Antibody Fv variants against an F5/8 type C domain-containing protein

A methionine at the very start of the target chain forms part of this site, alongside a helical surface bearing a tyrosine and two arginines, and an acidic loop. The target is an F5/8 type C domain-containing protein, or possibly one domain of it. All structures and effects on binding described here come from computation rather than experiment.

Target sequence: MTFNWVFSGDDNPALKRTCIDLEYSLRPRIMRFLLSRFDVDADFTNFYFDVNVDKQWVSISDKTPKEYAIKISPDFDQAINGSSFSSVA

Starting Fv: VH: EVQLVQSGAEVKKPGSSVKVSCKASGGTFSNLVLSWVRQAPGQGLEWMGVIITKSGQTNYAQKFQGRVTITADESTSTAYMELSSLRSEDTAVYYCARQPDLISFILSWGQGTLVTVSS VL: NFMLTQPHSVSESPGKTVTISCTRSSGDSSNFYEQWYQQRPGSAPTTVIYEFDFRRSGVPDRFSGSIDSSSNSASLTISGLKTEDEADYYCQSYDYSEKSLVFGGGTKLTVL

Backbone model:
């Protein structure tokens, strides 16, 4: 799975650290969610996500093939965005 | 489940190169994420690099950058790891390993390939 | 860039419980999701725990994983120890800045 980081303003060292911290929090959460919907042998490289850094909100990217997105989209927001990314200060 | 079968043991001289193969079966080769991990005798596991077979995209550990080349051949469902400028400390068992994603755990391991580097 | 530290060896009697620790040298402990691999002598590693607490198919439920965010560590716990559990155990994480897999040094489990 691939993250596209969406933010306003210029890239800087503080923003870069924030994106790294967000990835540490979000990637395992999303991976655990995908493992609840797909066999462990599935190809997870098909998943693309847009991460709004300012809002701390994750959406399924249009780059994700439709057949994969359909399987997760009903529950995705509650599972991923329904609680804070608490490990990000 | 994807099964990984590696080429046989090799004995090499210092300064030469080795190319280890990893044949995948039981899955679609073009959609695999494969890492190479080595283990020197009595030592721990050391990650060398990864390939995404669909794109041919690779990433190498800094320690091996410039000496390691990982490739894939879809027509034979086989990945390759080539290590050049061999030294005695490169004596190890070399594993290919399948991941469900680029940034994830290892799901399946090949049986390993012993490469011995001696004069 | 970080290191994963494991005890070099642990031992315990059959039927008892052992815990193997894996501590990250730096980084945010609240995001510390580890994998665990078992390696018997002369064999390739096998995956026993992934994403800190998922068990690989065929792994007994006496194997469990956990994390402790306050100590920046993860643990593999094996209850009801059997002699076939004697092996080397490796934790593994991902370094997002180096885009690399990072392994712990390994722990030799002896069942006495």
């Amino acid at each position: 799975m691939t993250f596209n980081w969406v933010f306003s303003g210029d890239d800087n060292p503080a923003l870069k650290r924030t994106c790294i911290d967000l990835e540490y929090s979000l990637r395992p959460r999303i991976m655990r969610f995908l493992l609840s919907r797909f066999d462990v042998d599935a190809d997870f490289t098909n998943f693309y996500f847009d991460v709004n850094v300012d809002k701390q909100w994750v959406s399924i990217s249009d780059k994700t093939p439709k057949e994969y997105a359909i399987k997760i989209s009903p529950d995705f927001d509650q599972a991923i965005n329904g609680s804070s990314f608490s490990s990000v200060a | 489940e994807v099964q990984l079968v590696q080429s046989g043991a090799e004995v090499k001289k210092p300064g030469s190169s080795v190319k280890v193969s990893c044949k995948a079966s039981g899955g679609t080769f073009s959609n695999l994420v494969l890492s190479w991990v080595r283990q020197a005798p009595g030592q721990g596991l050391e990650w060398m690099g990864v390939i995404i077979t669909k794109s041919g995209q690779t990433n190498y550990a800094q320690k091996f950058q410039g000496r390691v080349t990982i490739t894939a051949d879809e027509s034979t469902s086989t990945a390759y790891m080539e290590l050049s400028s061999l030294r005695s400390e490169d004596t190890a068992v070399y594993y290919c390993a399948r991941q469900p994603d680029l940034i994830s755990f290892i799901l399946s391991w090949g049986q390993g390939t012993l490469v011995t580097v001696s004069s | 860039n970080f290191m994963l530290t494991q005890p070099h060896s642990v031992s315990e009697s059959p039927g008892k419980t052992v815990t193997i620790s894996c501590t990250r040298s730096s980084g945010d402990s609240s995001n510390f999701y580890e994998q665990w691999y078992q390696q018997r002598p002369g064999s390739a590693p096998t995956t026993v725990i992934y994403e800190f607490d998922f068990r690989r198919s065929g792994v007994p439920d006496r194997f469990s994983g956990s994390i402790d965010s306050s100590s920046n560590s993860a643990s593999l716990t094996i209850s009801g120890l059997k002699t076939e559990d004697e092996a080397d155990y490796y934790c593994q994480s991902y370094d997002y800045s180096e885009k690399s897999l990072v392994f712990g040094g390994g722990t030799k489990l002896t069942v006495l």

Binder residues are marked HC (heavy chain) or LC (light chain), and unmarked residues belong to the target. Numbering runs sequentially along each chain rather than following an antibody scheme. Each variant is built from and compared with the incumbent, the best design so far.

1. HC Asp101 to Leu is paired with LC Tyr96 to His. The aspartate, in CDR-H3, forms a salt bridge with Arg27, hydrogen-bonds to the Met1 backbone and touches Phe44, while the tyrosine, in CDR-L3, rests against Tyr24 and Arg27. The variant ranks far worse and is dropped. It yields no reliable pose, but leucine can make neither of the aspartate's polar bonds, a plausible cause.

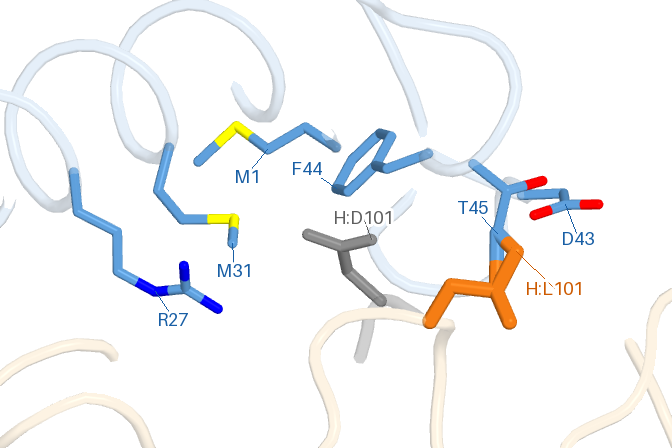
HC Asp101 to Leu near Met1, Arg27 and Phe44, with the old side chain gray, the new one orange and target residues blue. The close-ups each come from a single predicted structure, whose polar contacts are dashed; only those that persist from model to model count as bonds in the text.

2. HC Phe105 to Gly comes with LC Tyr96 to Phe. The original phenylalanine lies against Leu35 and Val40, and the tyrosine against Tyr24 and Arg27. The pair is expected to reduce affinity, so the start remains the incumbent. The pose is uncertain, though glycine probably leaves a hydrophobic patch uncovered and loosens CDR-H3.

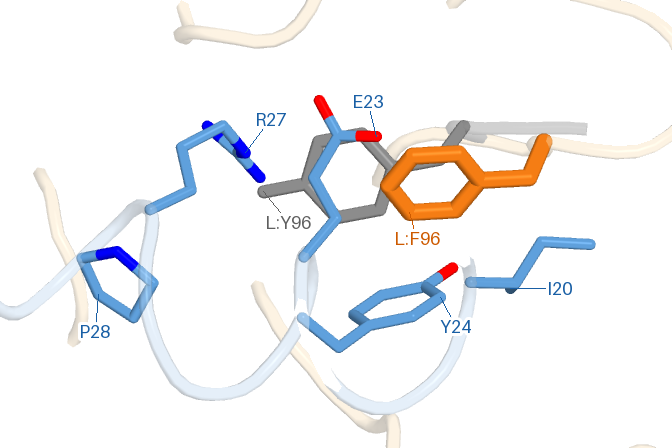
LC Tyr96 to Phe beside Glu23, Tyr24 and Arg27.

3. HC Phe105 to Met accompanies LC Tyr96 to Phe, again altering the rings that meet Leu35 and Val40, and Tyr24 and Arg27. This variant ranks about the same and is not kept. The methionine finds no steady contact, while LC Phe96 retains both neighbors, adds Glu23 and makes a backbone hydrogen bond with Tyr24. Only HC position 105 differs from variant 2, so hydrophobic bulk seems to serve better there than glycine.

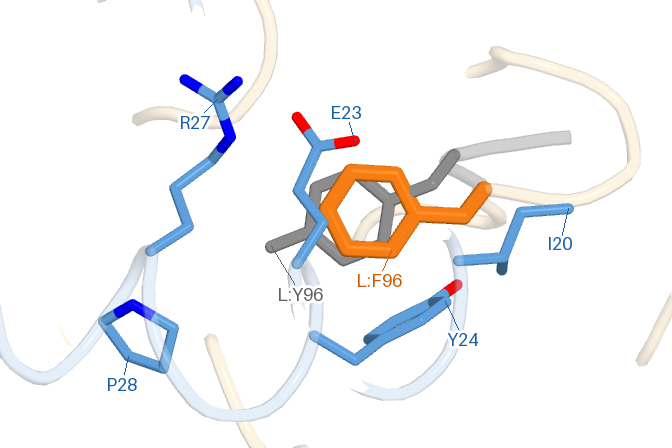
LC Tyr96 to Phe, shown with Ile20, Glu23, Tyr24 and Arg27.

4. LC Asp28 to Pro joins LC Tyr96 to Phe. The aspartate, in CDR-L1, has no stable target contact, and the tyrosine meets Tyr24 and Arg27. The variant ranks better and becomes the incumbent. LC Pro28 sits against Tyr24, and LC Phe96 repeats its contacts from variant 3. Elsewhere, HC Asn31 hydrogen-bonds to Thr45 and HC Phe105 reaches Met31. Proline may offer Tyr24 a rigid, nonpolar surface, although neither change is tested alone.

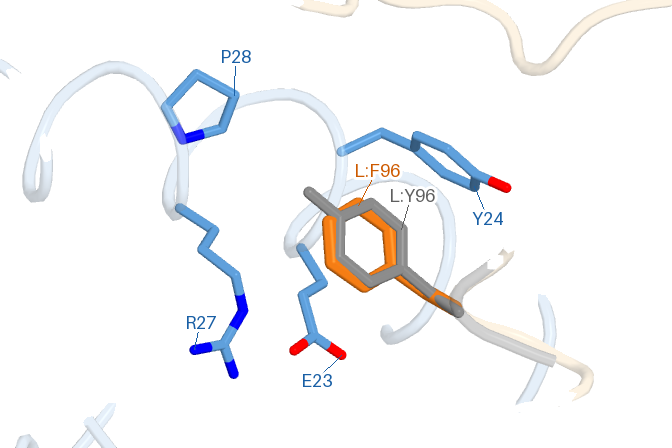
LC Tyr96 to Phe among Glu23, Tyr24, Arg27 and Pro28.

5. LC Ser29 to Phe is combined with LC Phe96 to Asn. The serine has no consistent partner, whereas the phenylalanine spans Glu23, Tyr24 and Arg27. The combination underperforms in silico and is set aside. LC Phe29 also finds no partner, and LC Asn96 keeps only Tyr24. Hydrogen bonds from HC Pro100 to Phe44 and HC Asn31 to Thr45 disappear. A small polar side chain may cover this helix too poorly to keep the Fv well seated.

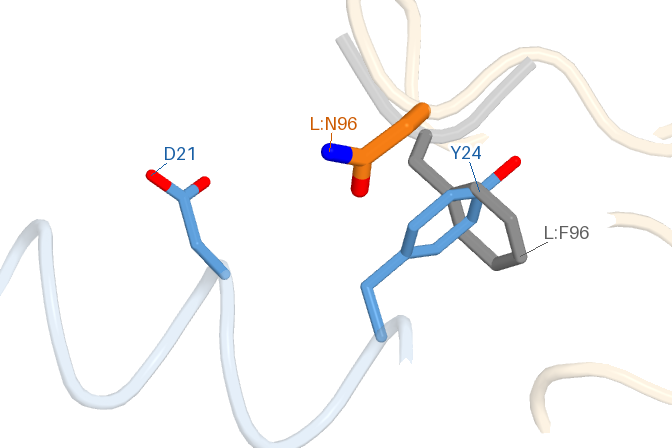
LC Phe96 to Asn near Asp21 and Tyr24, with the old binder laid onto the new pose.

6. HC Asp101 to Leu is tried with LC Phe52 to Asp. The aspartate engages Met1, Arg27 and Phe44, and the CDR-L2 phenylalanine leans on Arg32. The changes are predicted to be very harmful, and neither is kept. No trustworthy pose emerges. The parallel with variant 1 points toward the lost HC carboxylate, though removing the ring beside Arg32 may contribute.

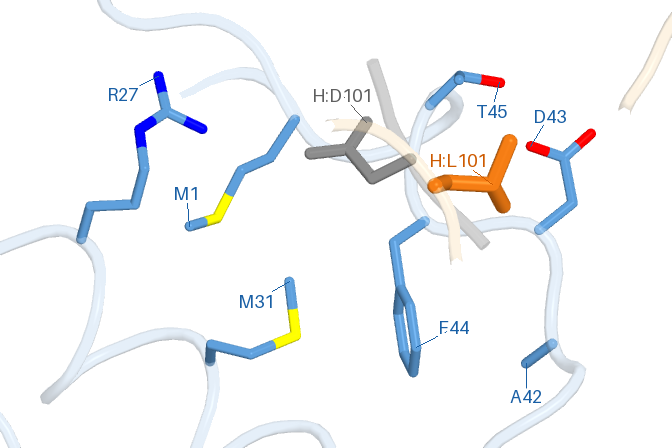
HC Asp101 to Leu, shown with Met1, Arg27, Met31 and Phe44.

7. HC Ile103 to Leu is the sole change, at a CDR-H3 residue lying against Arg27. It is expected to enhance affinity and is carried forward. The leucine only grazes Glu23 and Arg27, so the contacts do not explain the gain.

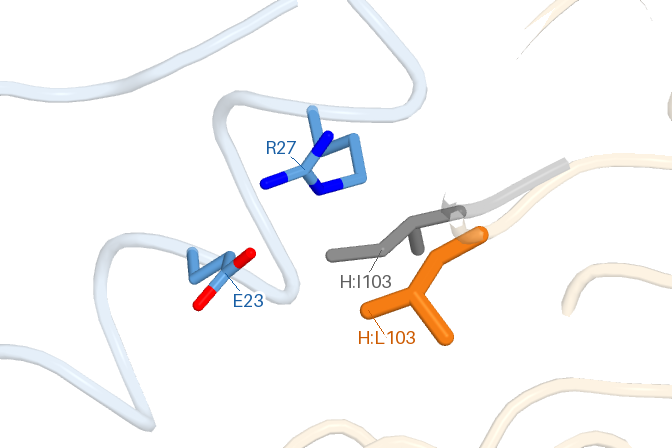
HC Ile103 to Leu beside Glu23 and Arg27.

8. HC Asp101 to Asn comes with LC Ser30 to Asp. The original aspartate pairs with Arg27 and contacts Met1 and Phe44, while the serine touches Tyr24. The variant is strongly disfavored by the calculation and is dropped. In a shifted pose, HC Asn101 keeps the hydrogen bond to Met1 but lacks the salt bridge, and LC Asp30 meets Ser87 instead of Tyr24. Asparagine roughly preserves shape, which suggests that charge matters at HC position 101, but the new LC acid could share the blame.

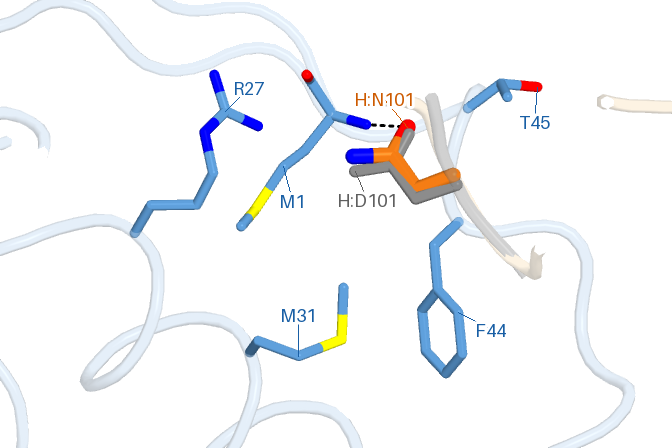
HC Asp101 to Asn near Met1, Arg27 and Phe44.

9. HC Ser104 to Asn is paired with LC Asp53 to Ser. The HC serine just brushes Met31, and the aspartate forms a salt bridge with Arg32. The result ranks far worse, leaving the incumbent in place. HC Asn104 stays marginal, while LC Ser53 offers Arg32 only a hydrogen bond. HC Asn31 also loses its bond to Thr45. The missing charge pair is the likeliest cause, and a new salt bridge between LC Arg56 and Asp41 evidently does not compensate.

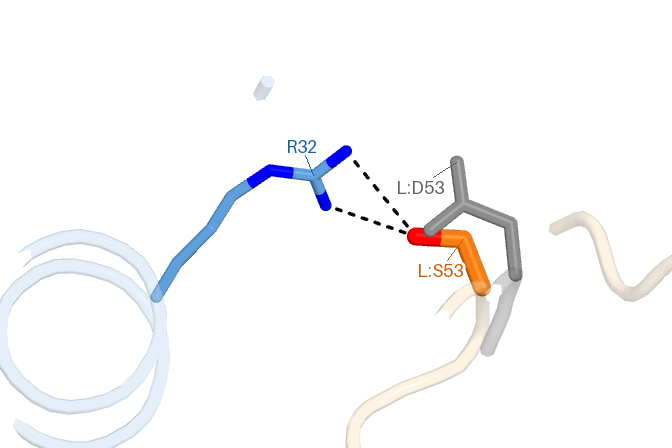
LC Asp53 to Ser beside Arg32.

10. HC Leu107 to Met accompanies LC Asp53 to Ile. The leucine contacts Val40 and Asp41, and the aspartate pairs with Arg32. Together they are expected to reduce affinity sharply and are discarded. HC Met107 keeps only Val40, LC Ile53 hardly reaches Arg32, and the backbone hydrogen bond between LC Glu51 and Arg32 is lost. Read with variant 9, this suggests that Arg32 needs an acidic partner, though neither variant isolates that change.

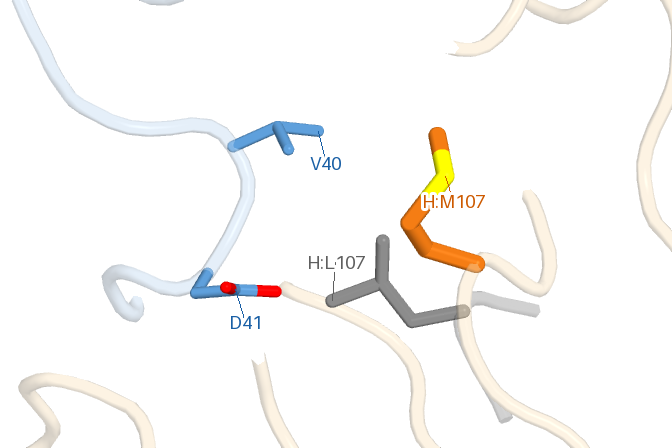
HC Leu107 to Met next to Val40 and Asp41.

11. LC Ser30 to Gly is combined with LC Phe96 to Leu. Both old residues touch Tyr24, and the phenylalanine also meets Glu23 and Arg27. The variant outperforms the incumbent in silico and replaces it. LC Gly30 makes no steady contact, and LC Leu96 gives up Arg27 but retains Glu23, Tyr24 and the backbone hydrogen bond. Meanwhile HC Leu103 settles against Arg27, LC Tyr33 against Arg32 and LC Tyr94 against Tyr24. The smaller residues may jointly let their neighbors approach the helix.

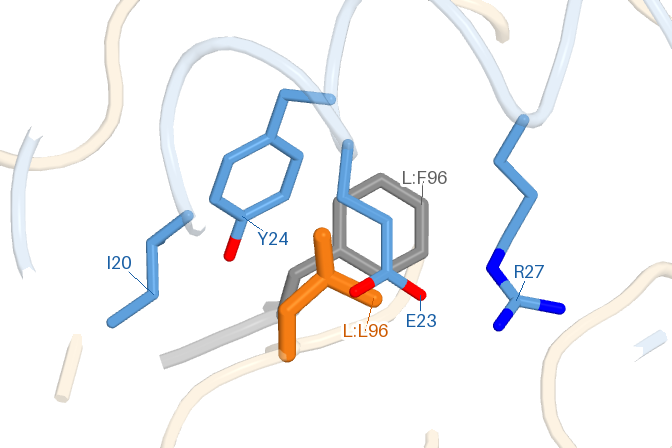
LC Phe96 to Leu among Ile20, Glu23, Tyr24 and Arg27.

12. LC Asn31 to Phe comes with LC Glu51 to Leu. The asparagine skims Tyr24 and Ser25, while the glutamate touches Met31 and has a backbone hydrogen bond with Arg32. The pair is predicted to be harmless but no better, and is not adopted. LC Phe31 reaches Val88, and LC Leu51 keeps the bond while contacting Pro28, Met31 and Arg32. Losses elsewhere may cancel these gains, since LC Tyr50 leaves Leu35 and Val40, and HC Phe105 leaves Met31.

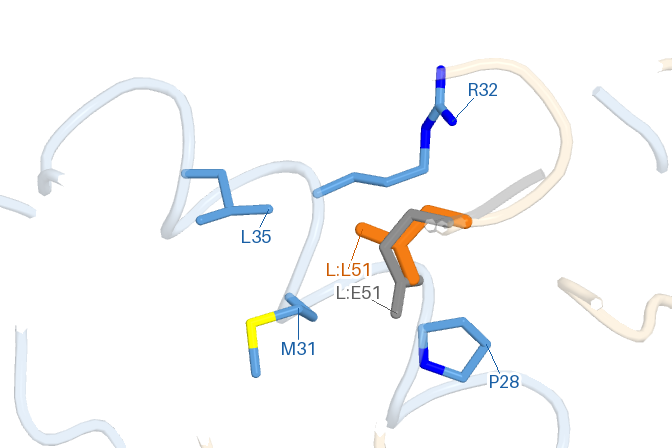
LC Glu51 to Leu near Pro28, Met31, Arg32 and Leu35.

13. HC Leu102 to Glu joins HC Leu103 to Ile. The first leucine lies at the edge of contact with Thr45, and the second rests on Arg27. The ranking is essentially unchanged, and the incumbent stays. Both replacements reproduce the old contacts. HC position 102 is probably peripheral enough to accept a charge.

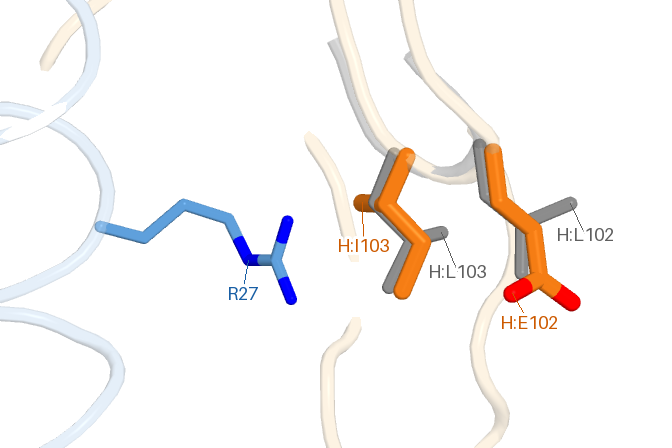
HC Leu103 to Ile and HC Leu102 to Glu, shown with Arg27.

14. HC Leu103 to Ile is made alone, restoring the starting residue where leucine meets Arg27. Predicted affinity is about the same, so leucine is retained. Isoleucine also contacts Arg27, although LC Tyr94 loses Tyr24 and Arg27. The advantage of leucine in variant 7 therefore seems to depend on its surroundings, which now include LC Gly30 and LC Leu96.

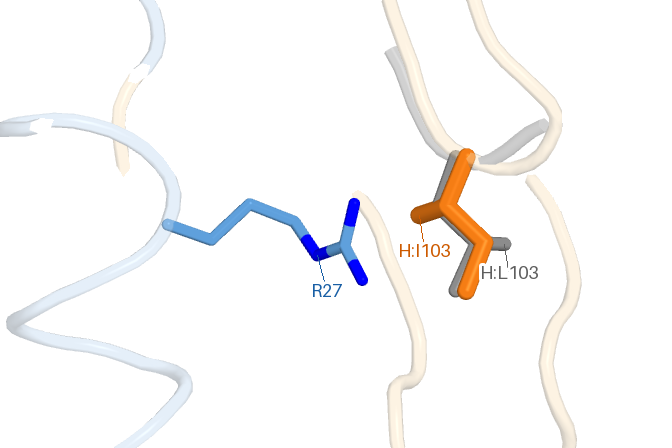
HC Leu103 to Ile beside Arg27.

15. HC Leu103 to Gln is paired with LC Glu51 to Trp. The leucine contacts Arg27, and the glutamate meets Met31 and bonds through the backbone with Arg32. The variant underperforms in silico by a wide margin and is dropped. HC Gln103 still touches Arg27. LC Trp51 spreads over Arg27, Pro28 and Met31 without the hydrogen bond, and LC Tyr33 loses Arg32. Since leucine is tolerated at LC position 51 in variant 12, bulk is a likelier problem than lost charge, though the polar glutamine may also cost something.

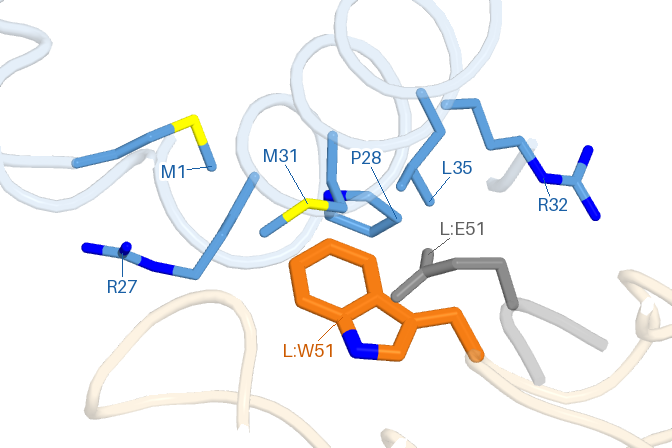
LC Glu51 to Trp among Arg27, Pro28, Met31 and Arg32.

16. LC Tyr50 to Arg accompanies LC Leu96 to Ile. The framework tyrosine covers Leu35 and Val40, and the leucine meets Glu23 and Tyr24. The calculation shows no clear preference, so neither change is kept. LC Arg50 has only a glancing contact with Val40, and LC Tyr33 loses Arg32. LC Ile96 preserves the leucine's contacts and adds Ile20, while backbone hydrogen bonds link HC Leu103 with Arg27 and LC Tyr94 with Tyr24. Gains and losses plausibly balance.

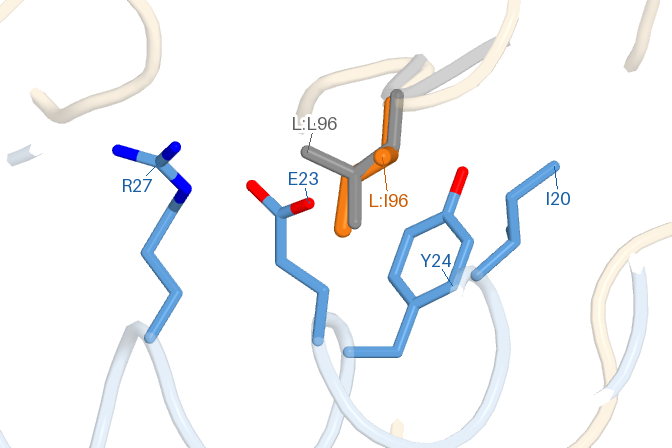
LC Leu96 to Ile near Ile20, Glu23, Tyr24 and Arg27.

The best design overall is variant 11, which ranks far better than the start and has a confidently predicted interface. It carries HC Ile103 to Leu, LC Asp28 to Pro, LC Ser30 to Gly and LC Tyr96 to Leu.

Final Fv: VH: EVQLVQSGAEVKKPGSSVKVSCKASGGTFSNLVLSWVRQAPGQGLEWMGVIITKSGQTNYAQKFQGRVTITADESTSTAYMELSSLRSEDTAVYYCARQPDLLSFILSWGQGTLVTVSS VL: NFMLTQPHSVSESPGKTVTISCTRSSGPSGNFYEQWYQQRPGSAPTTVIYEFDFRRSGVPDRFSGSIDSSSNSASLTISGLKTEDEADYYCQSYDLSEKSLVFGGGTKLTVL

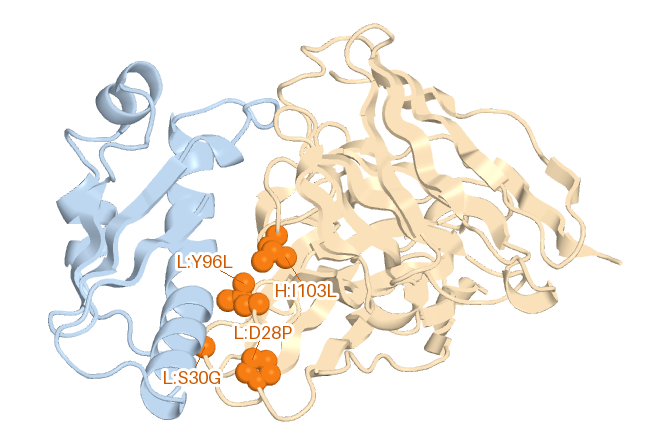
The whole final complex, with the target pale blue, the binder pale orange and side chains that differ from the start as orange spheres.

Above all, the predictions favor an acidic partner for each of the site's arginines: HC Asp101 for Arg27 and LC Asp53 for Arg32. Every variant lacking either ranks far worse, although each also carries a second change. On the other side of the charge pattern, HC Arg98 pairs with Asp41, and HC Pro100 nearby bonds backbone to backbone with Phe44. Neither is varied, so their importance rests on the modelled contacts alone.

Around these polar anchors, the predictions favor nonpolar cover. Tyr24 is met by LC Pro28, LC Tyr94 and a hydrophobic LC position 96, with leucine there alongside LC Gly30 in the best design. Leucine or isoleucine at HC position 103 suits the aliphatic stem of Arg27. Met31, Leu35 and Val40 are covered between HC Phe105, HC Leu107, LC Tyr50 and LC Phe54, while LC aromatic rings flank Arg32.

The calculations argue most strongly against neutralizing either aspartate. With less certainty, because the changes come in pairs, they also disfavor glycine at HC position 105, asparagine at LC position 96, and tryptophan at LC position 51 combined with glutamine at HC position 103.